# A nanobody interface on a TfoX N-terminal domain

A loop phenylalanine, set between a methionine and two glycines, was the most distinctive residue of the site examined on this bacterial TfoX N-terminal domain-containing protein. The binder was a nanobody, numbered here sequentially rather than by an antibody scheme. All structures and binding outcomes below came from computation, not from measurement.

Target sequence: MAYSEDIATHIRQALAHLPDVEEKKMFGGLAFMVNNKMCMTANANRMMCRIDPALHEEALQREGCTTVVMKGREYRGYVYIHADSLKTPADFDYWVSLAVDFNEKIKDA

Starting nanobody sequence: QVQLQESGGGLVQAGGSLRLSCAVSGISIEGLLVYWYRQAPGKQRELVAIIFGGGGAAYADSAKGRFTISRDNTKNTVYLQMDNLKPEDTAVYYCNAEYGSGNYWGQGTQVTVSS

Co-folded model of the target and the binder:
């Protein structure tokens, strides 16, 4: 599997303060599981984020953000952000905050 | 009331096969995100496989090429086919399903692989 070490390092650093983070090679990249739930993935030239589905349409307005499609089906709340749109720490932090916030909403009851 | 029940575990020789089932009641599995996890004694629970509602699947490297996750909507059941089993696959296997903000776990099924 191939993934951007740069993207993976940024995600890892951003999640370093959280308990219960596990890294798994999945989705053609490196998946970050938080609280036993998929949270973010580092891929070769993009990052996948799992966000609140209610924010999906708003998220798509940002440059480089597209809906995850698997076997022809769109997955609301799952977005890819192209690496070219992760130019600054602030760009990256925006997506990390959305993913972490959603993970907190769905973590183990 | 939503319930998940794993079955199909047991004792098997290394190189053997098992098929685990996760039977779901109380909601349709159509459209659900379902995970298989496992936990060996003294270790943290680890992700094995995921299946999305549309049939997309992803696997941990330790399972890739040996395990296959699948679903049967008519039986409301998710399966984990485990082939070429190794002693390090010994663990309790759990299924987990998400629906909206709901998070549902089964009680687990023991898989023991002897050398």
């Amino acid at each position: 599997m191939a993934y951007s070490e740069d993207i993976a390092t940024h995600i890892r650093q951003a999640l370093a303060h959280l308990p219960d983070v596990e890294e798994k090679k999945m989705f053609g990249g490196l998946a970050f599981m938080v609280n036993n739930k998929m949270c973010m993935t580092a891929n070769a030239n993009r990052m996948m984020c799992r966000i609140d589905p209610a924010l999906h349409e708003e998220a798509l307005q940002r440059e480089g953000c597209t809906t995850v499609v698997m076997k022809g089906r769109e997955y609301r709340g799952y977005v890819y952000i192209h690496a070219d749109s992760l130019k600054t720490p602030a760009d990256f932090d925006y997506w990390v905050s959305l993913a972490v916030d959603f993970n907190e909403k769905i973590k183990d009851a | 009331q939503v319930q998940l029940q794993e079955s199909g575990g047991g004792l098997v020789q290394a190189g053997g096969s098992l098929r685990l089932s996760c039977a779901v009641s109380g909601i349709s599995i159509e459209g659900l995100l379902v995970y298989w996890y496992r936990q060996a004694p003294g270790k943290q629970r680890e992700l094995v496989a995921i299946i999305f509602g549309g049939g997309g699947a992803a696997y941990a490297d330790s399972a890739k090429g040996r395990f296959t996750i699948s679903r049967d909507n008519t039986k409301n059941t998710v399966y984990l086919q485990m082939d070429n089993l190794k002693p390090e696959d010994t663990a309790v296997y759990y299924c987990n399903a998400e629906y909206g903000s709901g998070n549902y776990w089964g009680q687990g099924t023991q898989v023991t692989v002897s050398s």

Each design was built from, and compared with, the best so far, called the working design.

## CDR1, CDR3 and the entry to CDR2

The first design, G31L+E98D, changed CDR1 and CDR3 of a starting nanobody that had no reliable pose. This variant showed greatly improved predicted binding and became the working design. Leu31 grazed target Arg73, while Asp98 formed salt bridges with target Lys37 and Arg50. The shorter acid may have fitted these basic residues better, although neither change was tested alone.

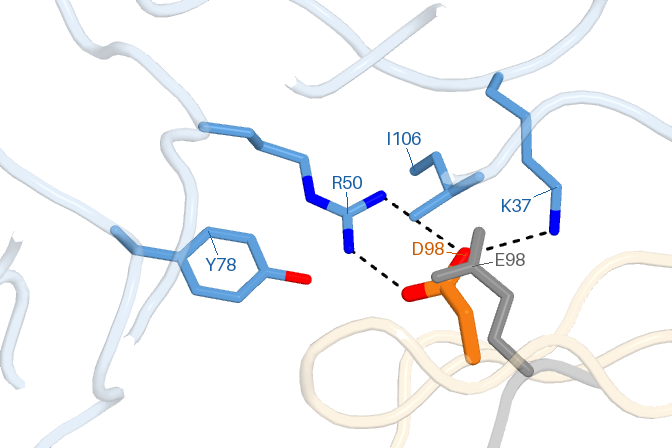
E98D near target Lys37, Arg50, Tyr78 and Ile106, with the old side chain gray, the new one orange and target residues blue. Here and below, any dashes link polar atoms that lie close in one sampled model; some don't hold up in repeat predictions, and the text doesn't count them.

Y35L+N96D replaced Tyr35, which lay against target Lys37 and hydrogen-bonded to Arg50 and the Met38 backbone, and Asn96, which hydrogen-bonded to Lys37. Due to these changes, the predicted interaction was severely undermined, and no dependable pose remained. An aspartate might have suited the lysine, but leucine could not supply the tyrosine's hydroxyl.

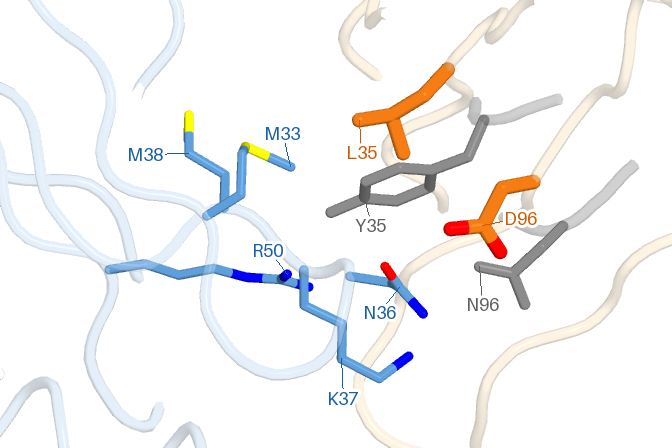
Y35L+N96D near target Met33, Asn36, Lys37, Met38 and Arg50.

In CDR2, I50L+F52K altered Ile50, packed against target Met26, Phe27 and Met33, and Phe52, packed against Phe27, Met70, Tyr75 and Tyr78. With this pair, the modelled association seemed to deteriorate sharply, leaving the binder without a convincing placement. A charged lysine among methionines and aromatic rings was a plausible cause, though the leucine may have contributed.

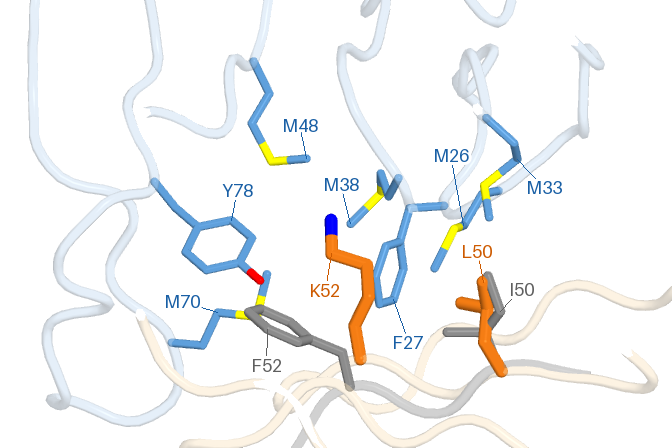
I50L+F52K near target Met26, Phe27, Met33, Met38, Met70 and Tyr78.

## The CDR2 turn and its neighbours

G56P+N103S changed Gly56, which only brushed target Phe27, and Asn103, which hydrogen-bonded to target Lys37 and the Ile106 backbone. Predicted binding was much stronger than that of the working design, and both changes were carried forward. Pro56 packed against Phe27 and Met70, while Ser103 kept only the bond to Lys37. Proline may have added nonpolar contact and stiffened a glycine-rich loop, but its share of the gain was not isolated.

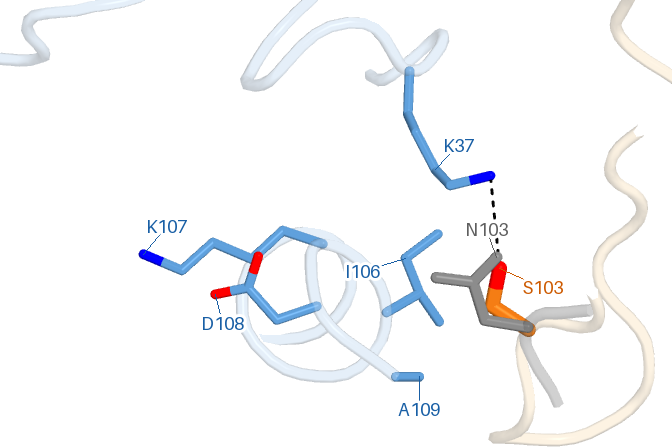
N103S near target Lys37, Ile106, Lys107, Asp108 and Ala109.

E30D+P56E replaced that proline and shortened Glu30, which packed and formed a salt bridge with target Arg73 and bonded through its backbone to Tyr75. The prediction placed this design far below the working design. Both new residues kept their predecessors' contacts, and the binder gained others with target Phe102 and Ala109, so the contacts did not explain the decline.

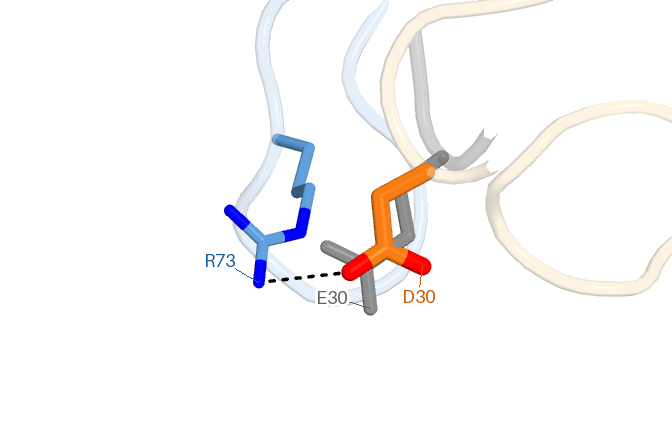
E30D beside target Arg73.

Y35L+A57I again removed the tyrosine that engaged target Lys37, Met38 and Arg50, and enlarged Ala57, which lightly touched Phe27. The computed effect on binding was a large reduction, with no trustworthy pose. A second such result with Leu35, beside a different partner change, cast suspicion on the loss of the tyrosine.

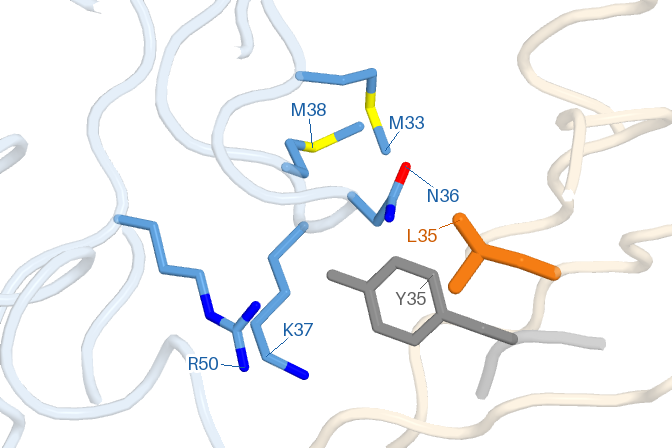
Y35L near target Met33, Asn36, Lys37, Met38 and Arg50.

F52M+P56E changed Phe52, then packed against target Phe27, Met38, Met70, Tyr75 and Tyr78, and Pro56, against Phe27 and Met70. The variant showed reduced predicted binding. Met52 retained all but Met38, while Glu56 left Met70, stayed against Phe27 and hydrogen-bonded to the Phe27 and Gly28 backbone. Gly54 gained a backbone bond to target Lys71, but Leu31, Leu33 and Leu47 lost packing. Flexible side chains may have held this nonpolar patch less well than the rings did.

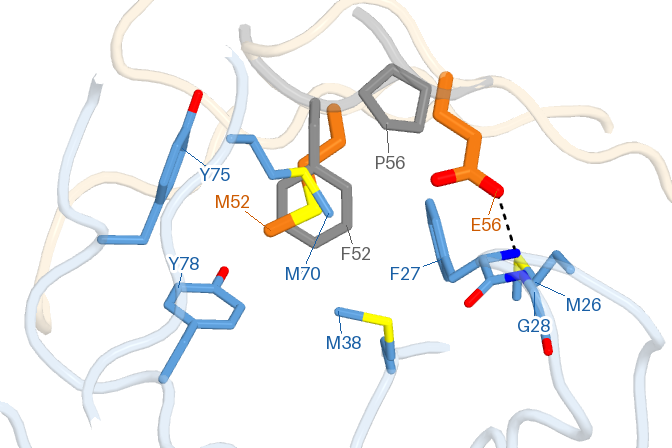
F52M+P56E near target Met26, Phe27, Gly28, Met38, Met70, Tyr75 and Tyr78.

G53T+G100S gave side chains to Gly53, which skimmed target Tyr75, and Gly100, which skimmed Pro53 and Phe102. The modelled interaction was badly undermined. Thr53 bonded through its backbone to Tyr75, but Glu30 lost its own bond there and Leu31 left target Arg73. Ser100 only grazed target Phe102 and Ile106. Either glycine may have allowed a backbone shape that its replacement strained.

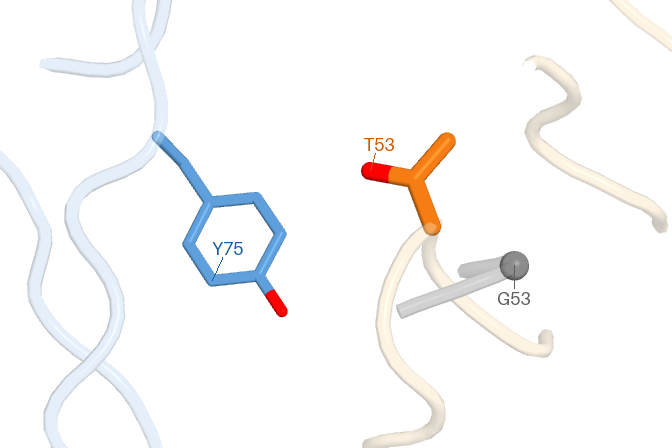
G53T beside target Tyr75, with the old binder laid onto the new pose.

## CDR1 and CDR3 side chains

Y35V+G100S paired the same change at the lightly engaged Gly100 with valine in place of the tyrosine at target Lys37, Met38 and Arg50. The predicted association seemed to deteriorate greatly, and the pose became uncertain. Valine lacked the tyrosine's reach and hydroxyl, but Ser100 was also under suspicion.

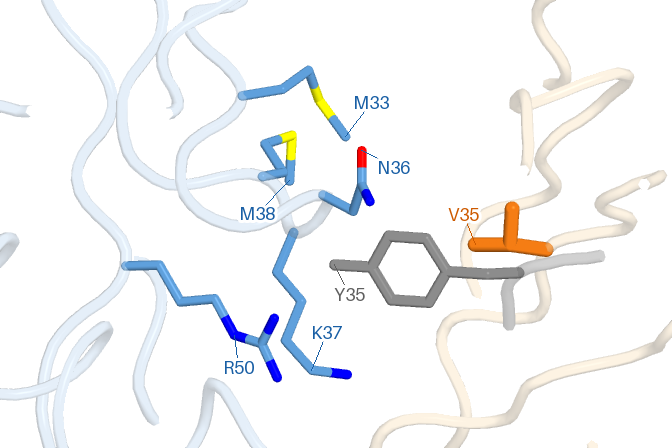
Y35V near target Met33, Asn36, Lys37, Met38 and Arg50.

G53A+S101L changed Gly53, at the edge of target Tyr75, and Ser101, in faint contact with Asp52, Phe102, Lys105 and Ile106. Predicted binding was on par with the working design, which was retained. Ala53 made a backbone bond to Tyr75, and Leu101 packed against Phe102 and Lys105 and bonded backbone to backbone with Lys107. These and other gains were perhaps offset in CDR1, where Glu30, Leu31 and Leu33 lost contact with target Tyr75, Arg73 and Tyr78, respectively.

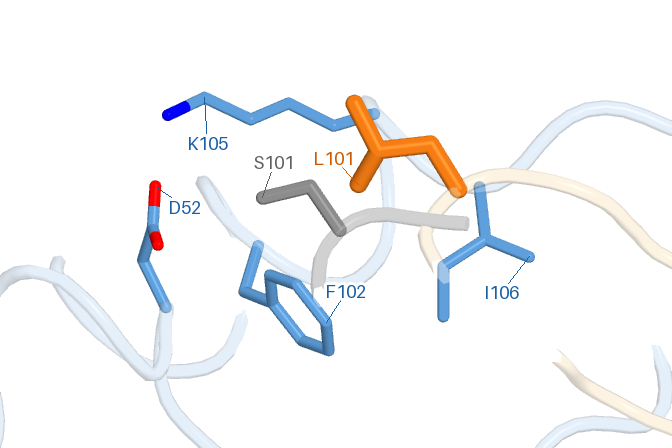
S101L near target Asp52, Phe102, Lys105 and Ile106.

L31V+D98Q shortened the leucine resting on target Arg73 and neutralized the aspartate bridging Lys37 and Arg50. The model placed it well below the working design. Val31 merely brushed Arg73 and Tyr75, while Gln98 packed against Lys37 and hydrogen-bonded to Arg50, whose bond to Tyr35 disappeared. Losing the salt bridges was a likely reason, since an amide could not balance the positive charges.

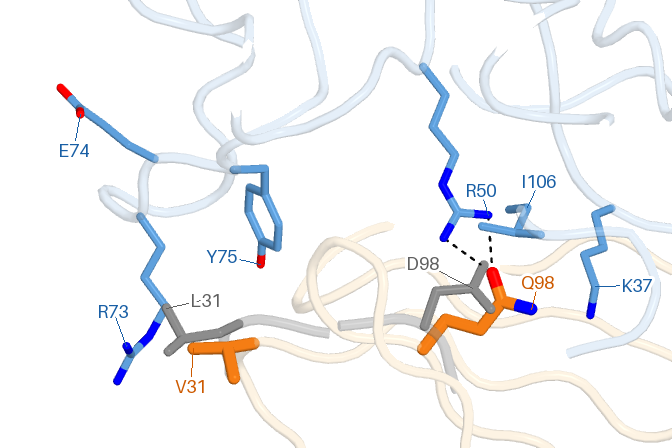
L31V+D98Q near target Lys37, Arg50, Arg73, Glu74, Tyr75 and Ile106.

L31F+L33F made aromatic the leucines that packed against target Arg73 and Tyr78, respectively. The predicted effect was a steep reduction in binding, and no credible pose was found. One or both rings may have been too bulky for the space.

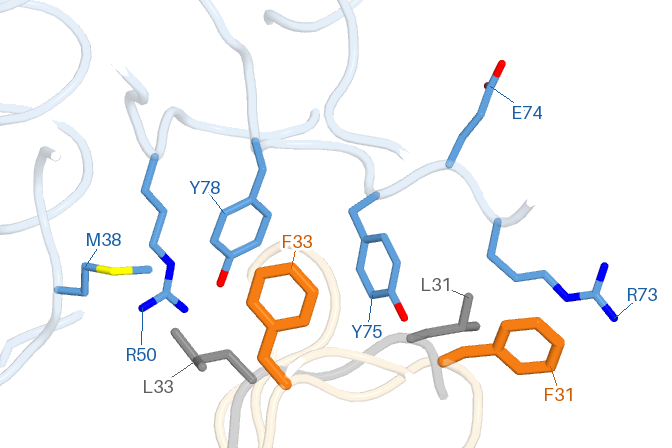
L31F+L33F near target Met38, Arg50, Arg73, Glu74, Tyr75 and Tyr78.

## CDR2 along the phenylalanine loop

S28A+A58L changed Ser28, which had no persistent target contact, and Ala58, which lay against target Met26 and Phe27. The variant showed essentially unchanged predicted binding and was not adopted. Ala28 remained unengaged, and Leu58 packed only against Met26. Leu47 and Ile50 lost some packing, so the larger side chain apparently redistributed contact without adding to it.

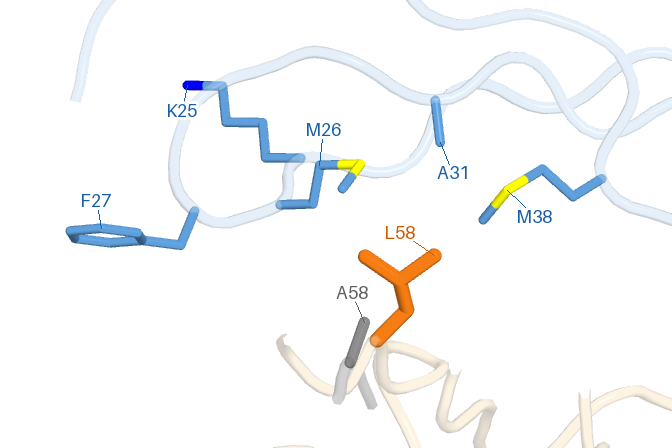
A58L near target Lys25, Met26, Phe27, Ala31 and Met38.

G55R+A58L combined the same replacement of Ala58 with arginine at Gly55, which had no lasting target contact. Due to this pair, the modelled interaction was strongly reinforced, and it became the working design. Leu58 packed against target Lys24 and Met26, Ala57 bonded backbone to backbone with Phe27, and Leu33 reached Arg50. Ile50 and Phe52 both left Phe27, and Ile50 also left Met26. Because A58L had been neutral alongside S28A, the gain probably required Arg55. Its only notable neighbour was the like-charged target Lys71, so a reshaped loop was a likelier explanation than direct attraction.

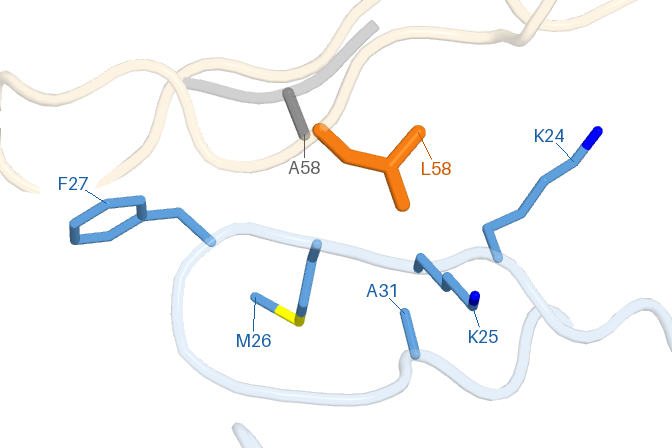
A58L near target Lys24, Lys25, Met26, Phe27 and Ala31.

Y35V+R55H replaced the arginine near target Lys71 and the tyrosine engaging Lys37, Met38 and Arg50. With these changes, the computed association seemed to deteriorate severely, and no reliable pose emerged. Histidine might have eased the repulsion, but could not be judged separately, as every design lacking Tyr35 had lost its pose.

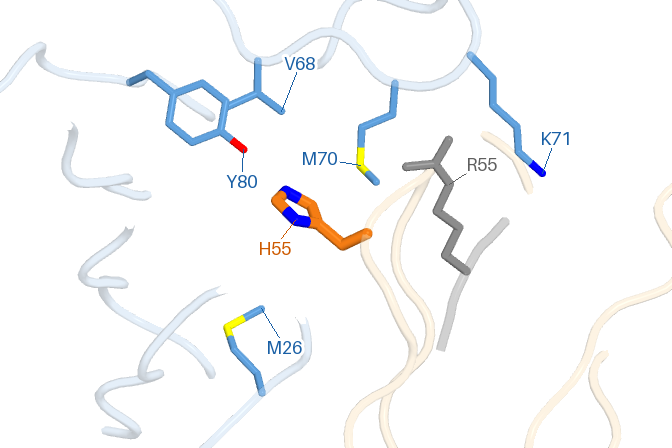
R55H near target Met26, Val68, Met70, Lys71 and Tyr80, with the variant laid onto the earlier pose.

F52Y+A57V added a hydroxyl to Phe52, packed against target Met70, Tyr75 and Tyr78, and enlarged Ala57, backbone-bonded to Phe27. Predicted binding was far weaker than that of the working design, with no dependable placement. The hydroxyl may have been buried without a partner, or valine, branched like the earlier Ile57, may have disturbed the loop.

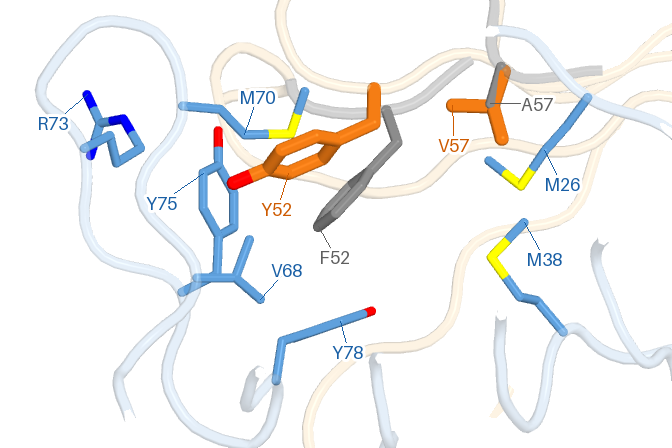
F52Y+A57V near target Met26, Met38, Met70, Arg73, Tyr75 and Tyr78, with the variant laid onto the earlier pose.

## The interface as a whole

The best design carried G31L+G55R+G56P+A58L+E98D+N103S. It had a confidently modelled interface and far better predicted binding than the starting nanobody.

Final nanobody sequence: QVQLQESGGGLVQAGGSLRLSCAVSGISIELLLVYWYRQAPGKQRELVAIIFGGRPALYADSAKGRFTISRDNTKNTVYLQMDNLKPEDTAVYYCNADYGSGSYWGQGTQVTVSS

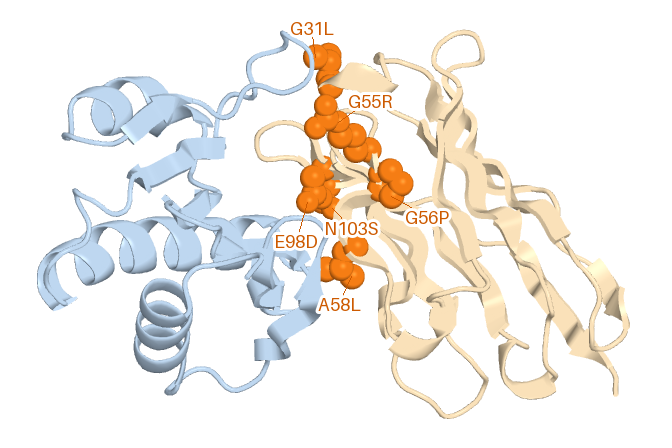
The final complex, with the target pale blue, the binder pale orange and side chains differing from the start as orange spheres.

The predictions favored a polar cluster around target Lys37 and Arg50, with a short acid at binder position 98, tyrosine at 35, and small hydrogen-bonding side chains at 96 and 103. Nearby, binder Tyr37 engaged target Asn36, while Glu30 and Leu31 met target Arg73.

The target's methionines and aromatic rings were best matched by nonpolar side chains: Phe52 against Met70, Tyr75 and Tyr78, Leu33 against Tyr78 and Arg50, Leu47 and Ile50 against Met33, and Leu58 against Met26 and Lys24. Beside target Phe27, the favored binder loop held Arg55, Pro56 and Ala57, with the alanine's backbone making the contact.

Because changes came in pairs, individual preferences remained inferences. The predictions argued against aliphatic residues at binder position 35, a neutral residue at 98, aromatic bulk at 31 and 33 together, replacement of Phe52, glutamate at 56, branched residues at 57 and serine at 100.